# Side-chain replacements in a minibinder against a TerB family protein

The starting design is a 69-residue, three-helix minibinder modelled against a tellurite resistance TerB family protein from a Rhodospirillaceae bacterium. All structures and outcomes here are computed predictions, with no experimental check.

Target: MTSEPLPAILHDKLHEEVEQFADRDFLKAVLGVSVLCALADDEISIEERFQIDDVLAQDPVLSTFDTTRATRIFDDFAEAVQIDPERARDVLMAKVKRIGESNAKQARTAMRAAWLIIAVDGTITMREDATFCYLCSLAGLEADIVRLGVETAW

Starting design: LPGMSEEEKLRYLMDRIIEKIRKVIKSRGVRKFFFAARAILIMVGLLMKAGNDDLAEEFLDRVAEEIRQ

Modelled complex:
């Protein structure tokens, strides 16, 4: 009995919602934090960071899951930053603040995911960390709690 | 994947993504950021849409562990 509701809920949620991301703000918050932190590093252009890489889409197992929405959100953000970076930044910061006000648990998960995305390159730069801390404060979160498991050298 | 429950499919997918993240961490260049962004967004997005916050946190714990190594 104790494990039966989880499998049924999973089947319903996965089948019903895979093609539609009800939490569009969540995905945009994750991307926004990741990109804003990466842009704090003046040495890397946004165009290089948003070049499409379809490696996951070519995997025989992953292609059975609808990833189109996440990819489209990623591409839309990249285009917006190229067209008007100041406006794109303002919009994404507002989304980070909004998710923090409306759903603290999702905000924590989104910030945690974004932290790991920027950390995958190895050492997180001081400017990336400073930007991350600022975005955490916009979301109403304590950065030390969000960073759990991967910490800076400074 | 025929005959697998939805949770079994999600765990299989998590394993595949973690394997790819492990291999990518050893490479260099901008592609790590793009790969991680797509991989993490896809997996967390699917897990949260499925209503399985516990698996989403487990996935992120595993990613963190791979980065620390």
């Amino acid at each position: 009995m104790t494990s039966e509701p989880l499998p049924a809920i999973l089947h319903d949620k996965l089948h019903e919602e895979v093609e539609q991301f009800a939490d569009r703000d969540f995905l945009k918050a994750v991307l926004g934090v990741s990109v804003l932190c990466a842009l704090a590093d003046d040495e890397i252009s946004i165009e290089e960071r948003f070049q499409i890489d379809d490696v996951l889409a070519q995997d025989p197992v992953l292609s059975t899951f609808d990833t189109t929405r996440a990819t489209r959100i990623f591409d839309d953000f990249a285009e917006a930053v190229q067209i008007d970076p100041e406006r794109a930044r303002d919009v994404l910061m507002a989304k980070v603040k909004r998710i923090g006000e409306s759903n603290a648990k999702q905000a924590r998960t989104a910030m945690r995911a974004a932290w790991l995305i920027i950390a995958v390159d190895g050492t997180i730069t001081m400017r990336e960390d400073a930007t991350f801390c600022y975005l955490c404060s916009l979301a109403g979160l304590e950065a030390d709690i969000v960073r759990l498991g991967v910490e800076t050298a400074w | 994947l025929p005959g697998m429950s939805e949770e079994e499919k999600l765990r299989y997918l998590m394993d595949r993504i973690i394997e790819k993240i492990r291999k990518v961490i050893k490479s260099r260049g901008v592609r790590k950021f793009f790969f991680a962004a797509r991989a993490i967004l896809i997996m967390v997005g699917l897990l949260m849409k499925a209503g399985n916050d516990d698996l989403a946190e487990e996935f992120l714990d595993r990613v963190a562990e791979e980065i620390r190594q």

Binder helix 2 lies along a hydrophobic target surface that includes Phe26, Leu27, Val30 and Ile117. Helix 1 meets target Asp59, Val61, Leu62 and Phe65, while helix 3 covers target Leu116 and pairs its acidic residues with Lys105, Arg108 and Arg112. Each mutant is built on, and compared with, the best design so far, called the incumbent. Replacements are always in the binder.

## 1. Lys32→Met/Leu46→Ile

Swapping in Lys32→Met/Leu46→Ile gives a much weaker predicted binder. Both sites are in helix 2. Ile46 keeps leucine's contact with target Phe65, but Met32 finds no steady partner where lysine lay against target Asp121. Losing a positive charge near that acid may matter, although the two effects cannot be separated.

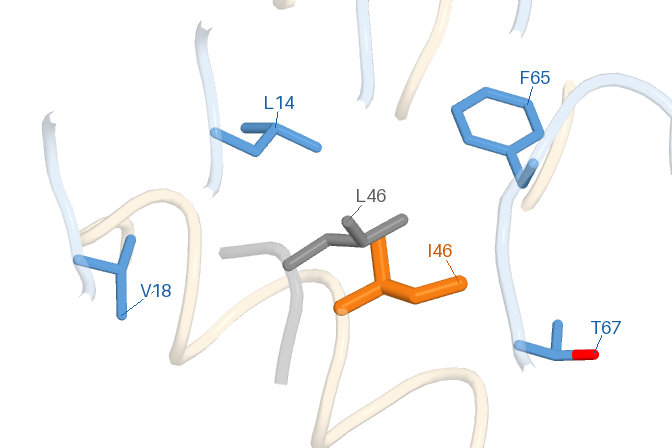
Leu46→Ile near target Val18 and Phe65, with the old side chain gray, the new one orange and target residues blue. Only one of the repeated predictions is pictured each time, with dashes for its possible hydrogen bonds; the text counts only contacts that most of the models share.

## 2. Phe35→Ala/Ala36→Ser

The binder carrying Phe35→Ala/Ala36→Ser roughly matches the incumbent in predicted binding. Ala35 gives up phenylalanine's packing on target Leu56, and Ser36 only grazes target Val120. The binder repositions, bringing its Lys9 and Leu10 onto target Phe65, which may offset these losses. The starting design stays.

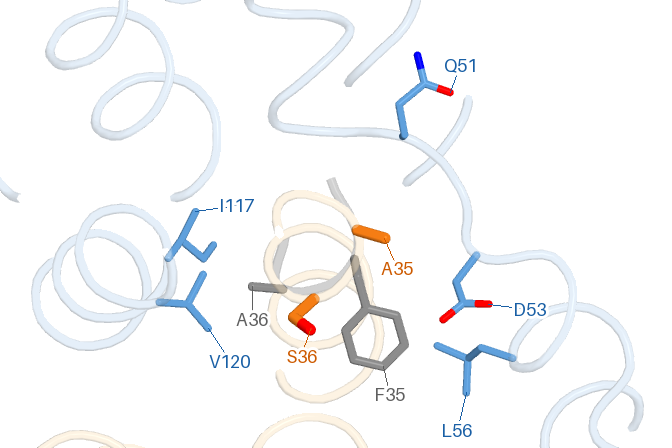
Phe35→Ala/Ala36→Ser with target Leu56, Ile117 and Val120.

## 3. Ile17→Gln/Ile40→Val

The Ile17→Gln/Ile40→Val change sharply decreases predicted affinity. In helix 1, polar Gln17 hardly reaches target Leu62, against which isoleucine packed. In helix 2, the shorter Val40 retains target Ala113 and Ile117 but loses Leu116. Both replacements thin the hydrophobic packing, and either could be responsible.

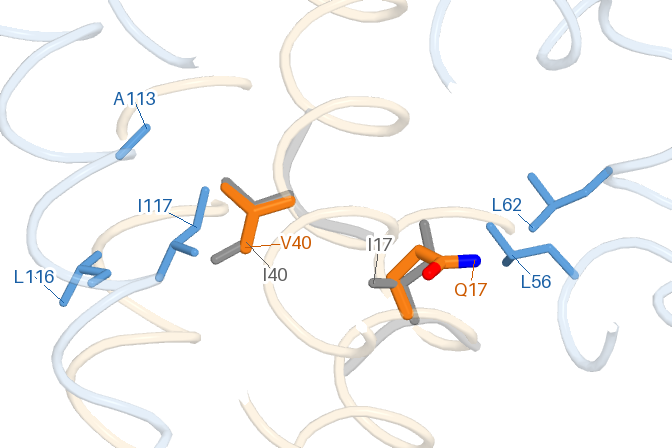
Ile17→Gln/Ile40→Val with target Leu62, Ala113, Leu116 and Ile117.

## 4. Ala37→Lys

Modelling suggests that, upon Ala37→Lys, the binder gains affinity. This helix 2 alanine touched target Phe74 and Ile117. Lysine instead lays its chain along Ile117 and Val120, hydrogen-bonds to the Ile117 backbone and forms a salt bridge with Asp121. A greasy stem with a charged tip appears well suited to this edge of the hydrophobic surface. The mutant becomes the incumbent.

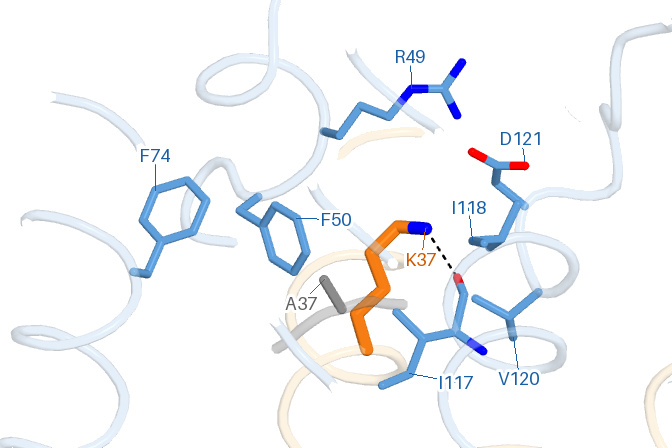
Ala37→Lys with target Phe74, Ile117, Val120 and Asp121.

## 5. Leu46→Met/Leu60→Pro

Predicted binding after Leu46→Met/Leu60→Pro is reduced. Met46 keeps target Phe65 but loses Val18. In helix 3, Pro60 makes only glancing contacts where leucine packed on target Arg112, Ala113 and Leu116, and the pose shifts. Proline's tendency to disrupt helices makes it a plausible cause, though it is not tested alone.

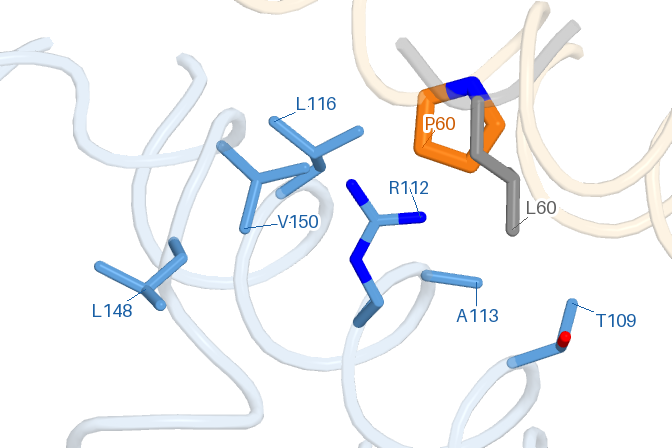
Leu60→Pro with target Arg112, Ala113 and Leu116.

## 6. Ala36→Asp/Gly45→Ser

With Ala36→Asp/Gly45→Ser swapped in, the binder is expected to be far weaker. Asp36 loses alanine's contact with target Val120, as do binder Ile25 and Phe33. Ser45 packs on target Leu27, which glycine only brushed. A carboxylate beside Val120 and near acidic Asp121 may be costly, but so may a hydroxyl against Leu27.

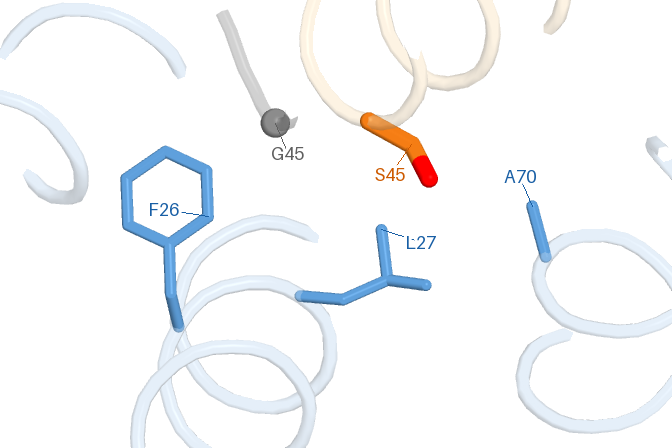
Gly45→Ser with target Phe26, Leu27 and Ala70.

## 7. Ala64→Glu

The Ala64→Glu mutant underperforms the incumbent in predicted binding. The helix 3 alanine sat against target Leu116 and Leu148. Glutamate keeps Leu116 and adds a salt bridge to Arg112, but the pose moves and binder Ile67 and Arg68 lose contacts with the target's Leu148–Val150 loop. The new ion pair apparently fails to repay the lost fit.

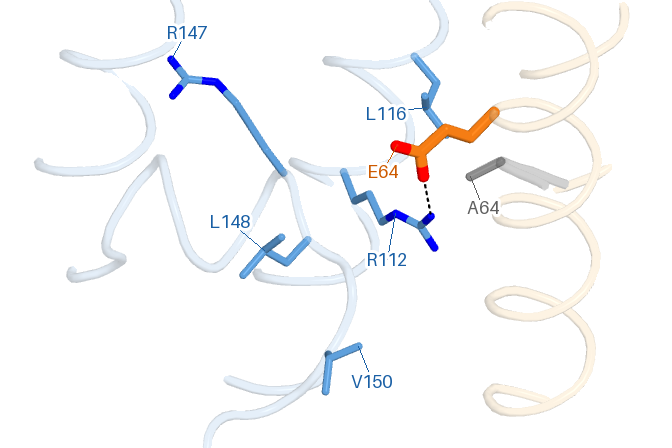
Ala64→Glu with target Arg112, Leu116, Leu148 and Val150.

## 8. Lys49→Trp

The Lys49→Trp change decreases predicted affinity. Lysine, at the end of helix 2, rested on target Phe21. Tryptophan retains that contact and adds target Arg24 and Arg69, but the binder shifts and its Phe35, Ala64 and Ile67 each lose a hydrophobic partner. The local gain seems to come at the expense of packing elsewhere.

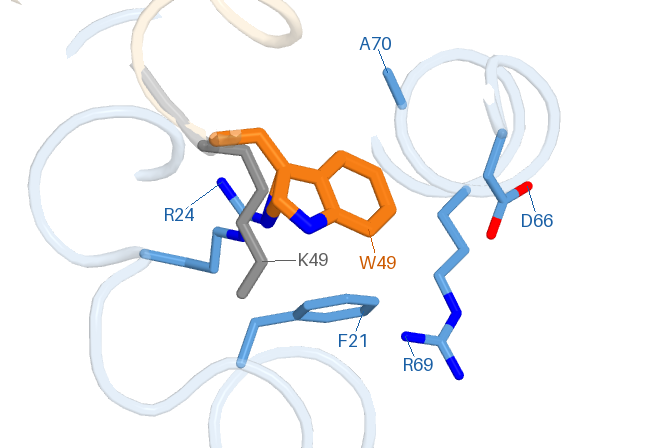
Lys49→Trp with target Phe21, Arg24 and Arg69, the old binder overlaid on the new pose.

## 9. Glu57→Ala

Upon Glu57→Ala, the modelled binder loses much of its affinity. This helix 3 glutamate hydrogen-bonded to target Thr109 and formed a salt bridge with Arg112, whereas alanine holds no steady contact. Binder Asp61 now pairs with Arg112, apparently without compensating. Glu57 probably anchors the helix, since contacts with target Leu148 and Val150 also disappear.

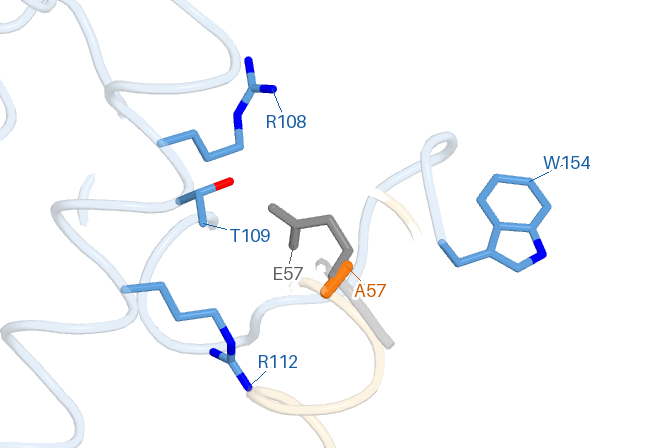
Glu57→Ala with target Arg108, Thr109 and Arg112.

## 10. Lys49→Leu

Binding after Lys49→Leu is predicted to fall. Leucine leaves target Phe21 for Arg24 and Leu27, and the pose shifts. As with tryptophan, packing on target Leu56, Leu148 and Val150 is lost, suggesting that a nonpolar residue here draws the binder into a poorer position.

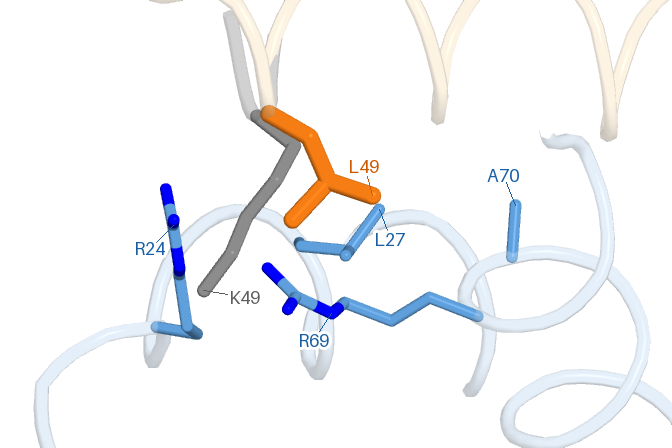
Lys49→Leu with target Arg24 and Leu27, the old binder overlaid on the new pose.

## 11. Lys32→Tyr

Swapping in Lys32→Tyr leaves a far weaker binder in the model. In the incumbent, Lys32 touches target Val55; tyrosine has no consistent partner. Binder Lys37 also loses its hydrogen bond to the target Ile117 backbone and its salt bridge to Asp121. As the methionine mutant hinted, Lys32 may support this region beyond its own modest contact.

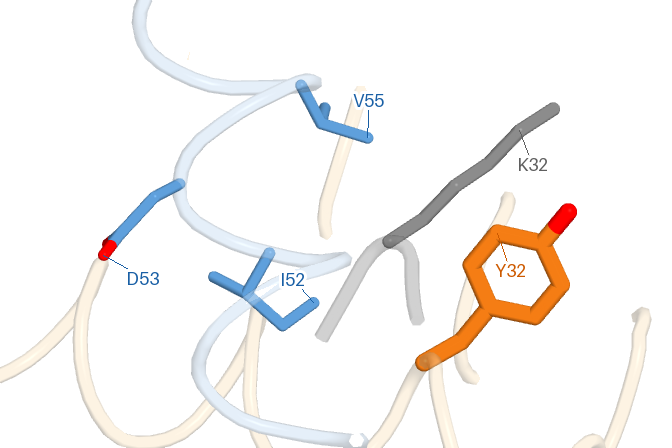
Lys32→Tyr with target Ile52, Asp53 and Val55.

## 12. Phe34→Leu/Lys37→Leu

The binder carrying Phe34→Leu/Lys37→Leu falls behind the incumbent in predicted binding. In a shifted pose, helix 2 residue 34 moves from target Gln51 and Ile52 to Ile44 and Glu48. Leu37 packs on target Phe74 and Ile117, as alanine did, but cannot make lysine's polar bonds. Their loss likely contributes, while the share due to Leu34 is unknown.

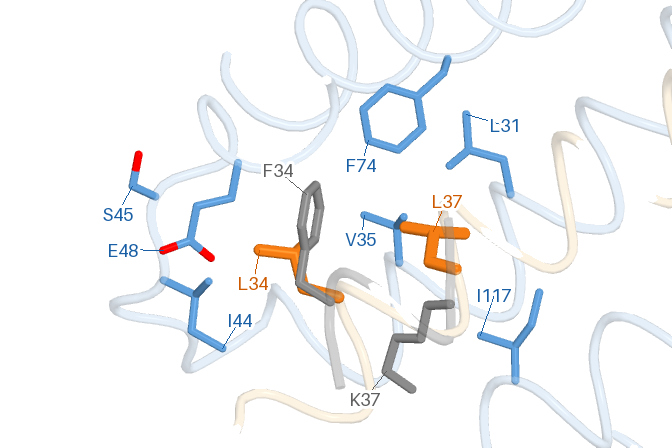
Phe34→Leu/Lys37→Leu with target Ile44, Glu48, Phe74 and Ile117, the old binder overlaid on the new pose.

## 13. Glu6→Leu/Leu41→Lys

The Glu6→Leu/Leu41→Lys change greatly decreases predicted affinity, and the binder can no longer be placed reliably. Glu6, in helix 1, had no steady target contact, whereas Leu41, in helix 2, nestled among target Leu27, Val30 and Leu31. Forcing a charge into that hydrophobic patch is the likelier cause, though neither replacement is isolated.

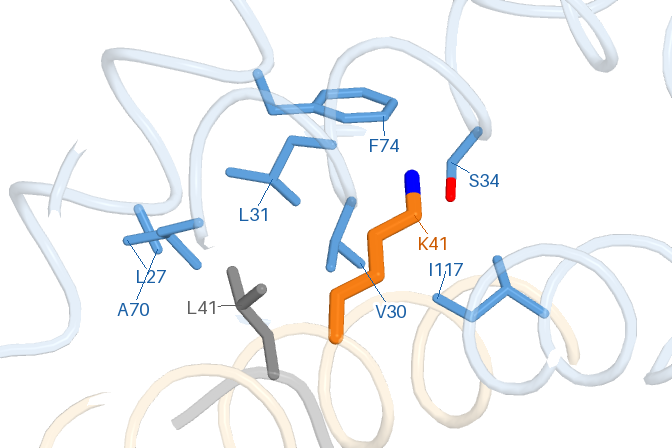
Leu41→Lys with target Leu27, Val30 and Leu31.

## 14. Arg16→Tyr/Asp53→Glu

Modelling suggests that Arg16→Tyr/Asp53→Glu raises affinity. In helix 1, Arg16 only skimmed target Val61, while tyrosine packs on Pro7, Asp59 and Val61 and hydrogen-bonds to Asp59. Its ring and hydroxyl appear to suit this mixed surface. In helix 3, the longer Glu53 reaches target Lys105, where the incumbent's aspartate had no steady contact. Both replacements are carried forward.

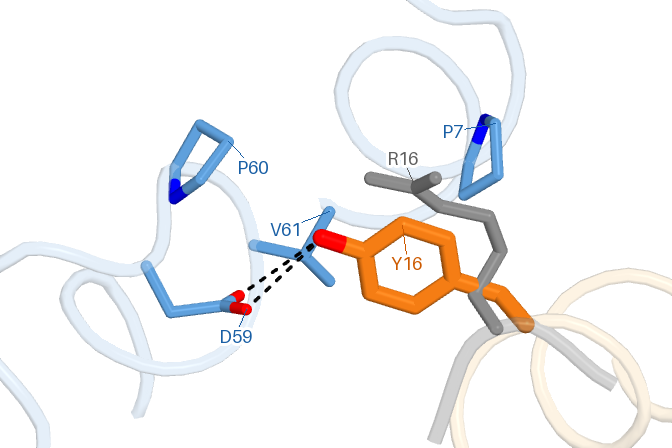
Arg16→Tyr with target Pro7, Asp59, Pro60 and Val61.

## 15. Ile25→Glu

Predicted binding after Ile25→Glu is lower. This helix 1 isoleucine packed on target Val120, and glutamate finds no lasting partner. A negative charge is probably a poor substitute beside a valine whose neighbour is Asp121.

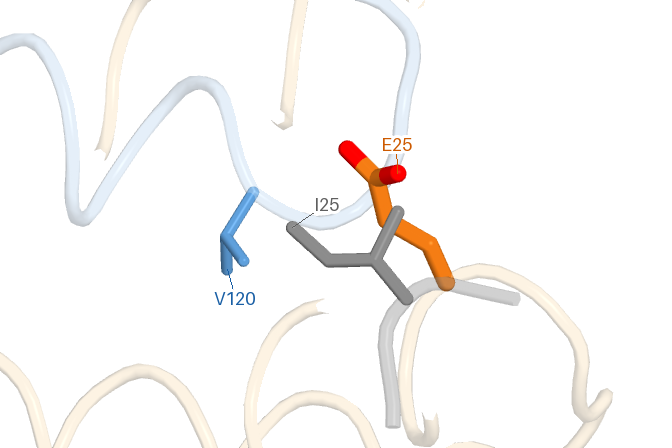
Ile25→Glu with target Val120.

## 16. Met48→Ser

With Met48→Ser swapped in, the binder is expected to bind much like the incumbent. The helix 2 methionine packed on target Phe26, Gln106 and Thr109. Serine keeps Phe26 and hydrogen-bonds to Gln106, while binder Glu53 and Leu60 pick up Thr109. This partly polar site seems to accept either chemistry. The incumbent keeps Met48.

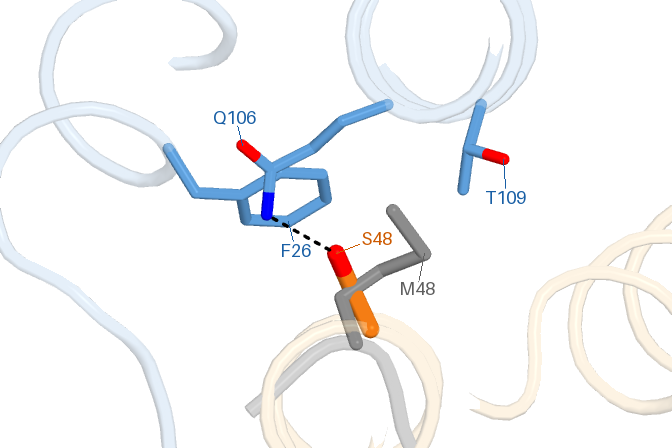
Met48→Ser with target Phe26, Gln106 and Thr109.

## 17. Lys37→Phe

The Lys37→Phe mutant underperforms the incumbent in the model. Phenylalanine packs on target Leu31, Phe74 and Ile117, giving up Val120 and the salt bridge to Asp121. Alanine, leucine and phenylalanine all contact Phe74 and all appear in designs that trail their lysine counterparts, which points to the value of the charged tip.

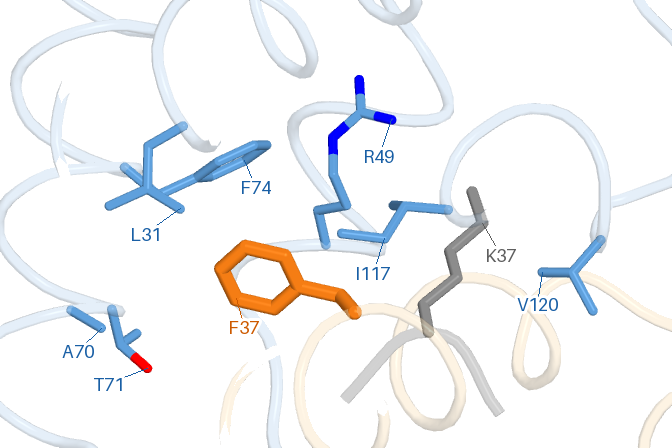
Lys37→Phe with target Leu31, Phe74, Ile117 and Val120.

## 18. Ala36→Ile/Glu53→Asp

The Ala36→Ile/Glu53→Asp change does not appreciably alter predicted affinity. Ile36 packs on target Val120 as alanine did, although binder Ile25 loses that contact. Asp53 touches target Lys105 as glutamate did. Tolerance of this reversion suggests that Tyr16 supplied most of the gain in mutant 14, unless Ile36 masks a loss. The incumbent stays.

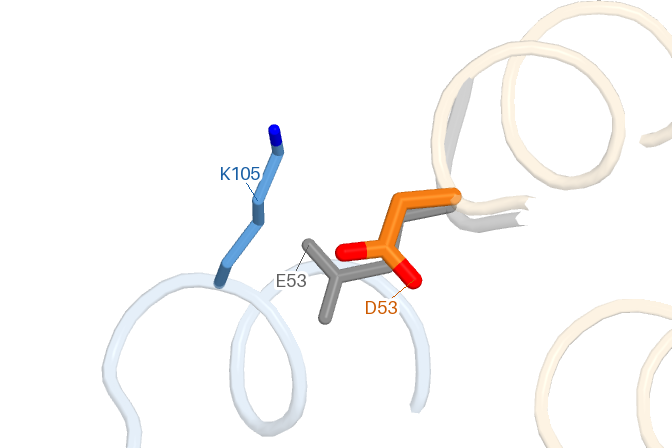
Glu53→Asp with target Lys105.

## 19. Lys49→Met

Upon Lys49→Met, the modelled binder suffers a large loss of affinity. The incumbent's lysine packs on target Val18 and Ala22 and hydrogen-bonds to the Gln20 backbone. Methionine touches Gln20, Phe21 and Arg24 but cannot donate that bond. The pose shifts, and binder Tyr16 loses its packing on target Asp59. As with tryptophan and leucine, removing the amine appears to unseat the binder.

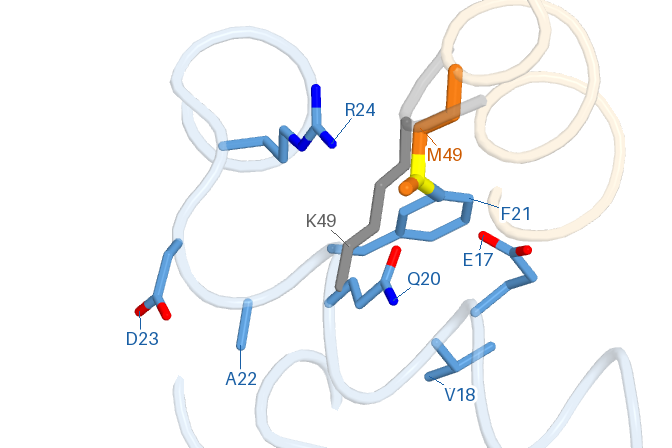
Lys49→Met with target Val18, Gln20, Phe21, Ala22 and Arg24.

## The final design and what the target favors

The best design is mutant 14, which differs from the start by Arg16→Tyr/Ala37→Lys/Asp53→Glu. It is predicted to bind far better than the starting design, with a confidently modelled interface.

Final design: LPGMSEEEKLRYLMDYIIEKIRKVIKSRGVRKFFFAKRAILIMVGLLMKAGNEDLAEEFLDRVAEEIRQ

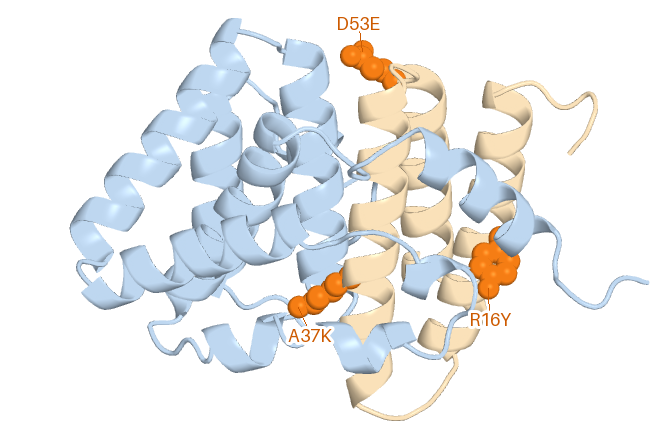
The final complex, with the target pale blue, the binder pale orange and side chains that differ from the start as orange spheres.

The predictions favor a hydrophobic center on the binder: Ile40, Leu41 and Leu60 against target Leu27, Val30, Ala113, Leu116 and Ile117, flanked by Ile17 on target Leu62 and Leu46 on target Phe65. The evidence for these positions comes from paired replacements. Single replacements support Ile25 against target Val120 and a small Ala64 against target Leu116 and Leu148.

Around that center, the predictions favor particular polar side chains on the binder: Lys37 for target Asp121, Glu57 for target Thr109 and Arg112, Lys49 for the loop around target Gln20, and probably Tyr16 for target Pro7, Asp59 and Val61. Lys32 is also worth keeping, although its contacts do not fully explain why.

Binder positions 35, 48 and 53 appear more forgiving, and position 36 accepts alanine, serine or isoleucine in the combinations tried. The predictions disfavor charge in the hydrophobic center, acids beside target Val120, proline within helix 3, and uncharged substitutes for the lysines at 32, 37 and 49, even when those substitutes add local packing.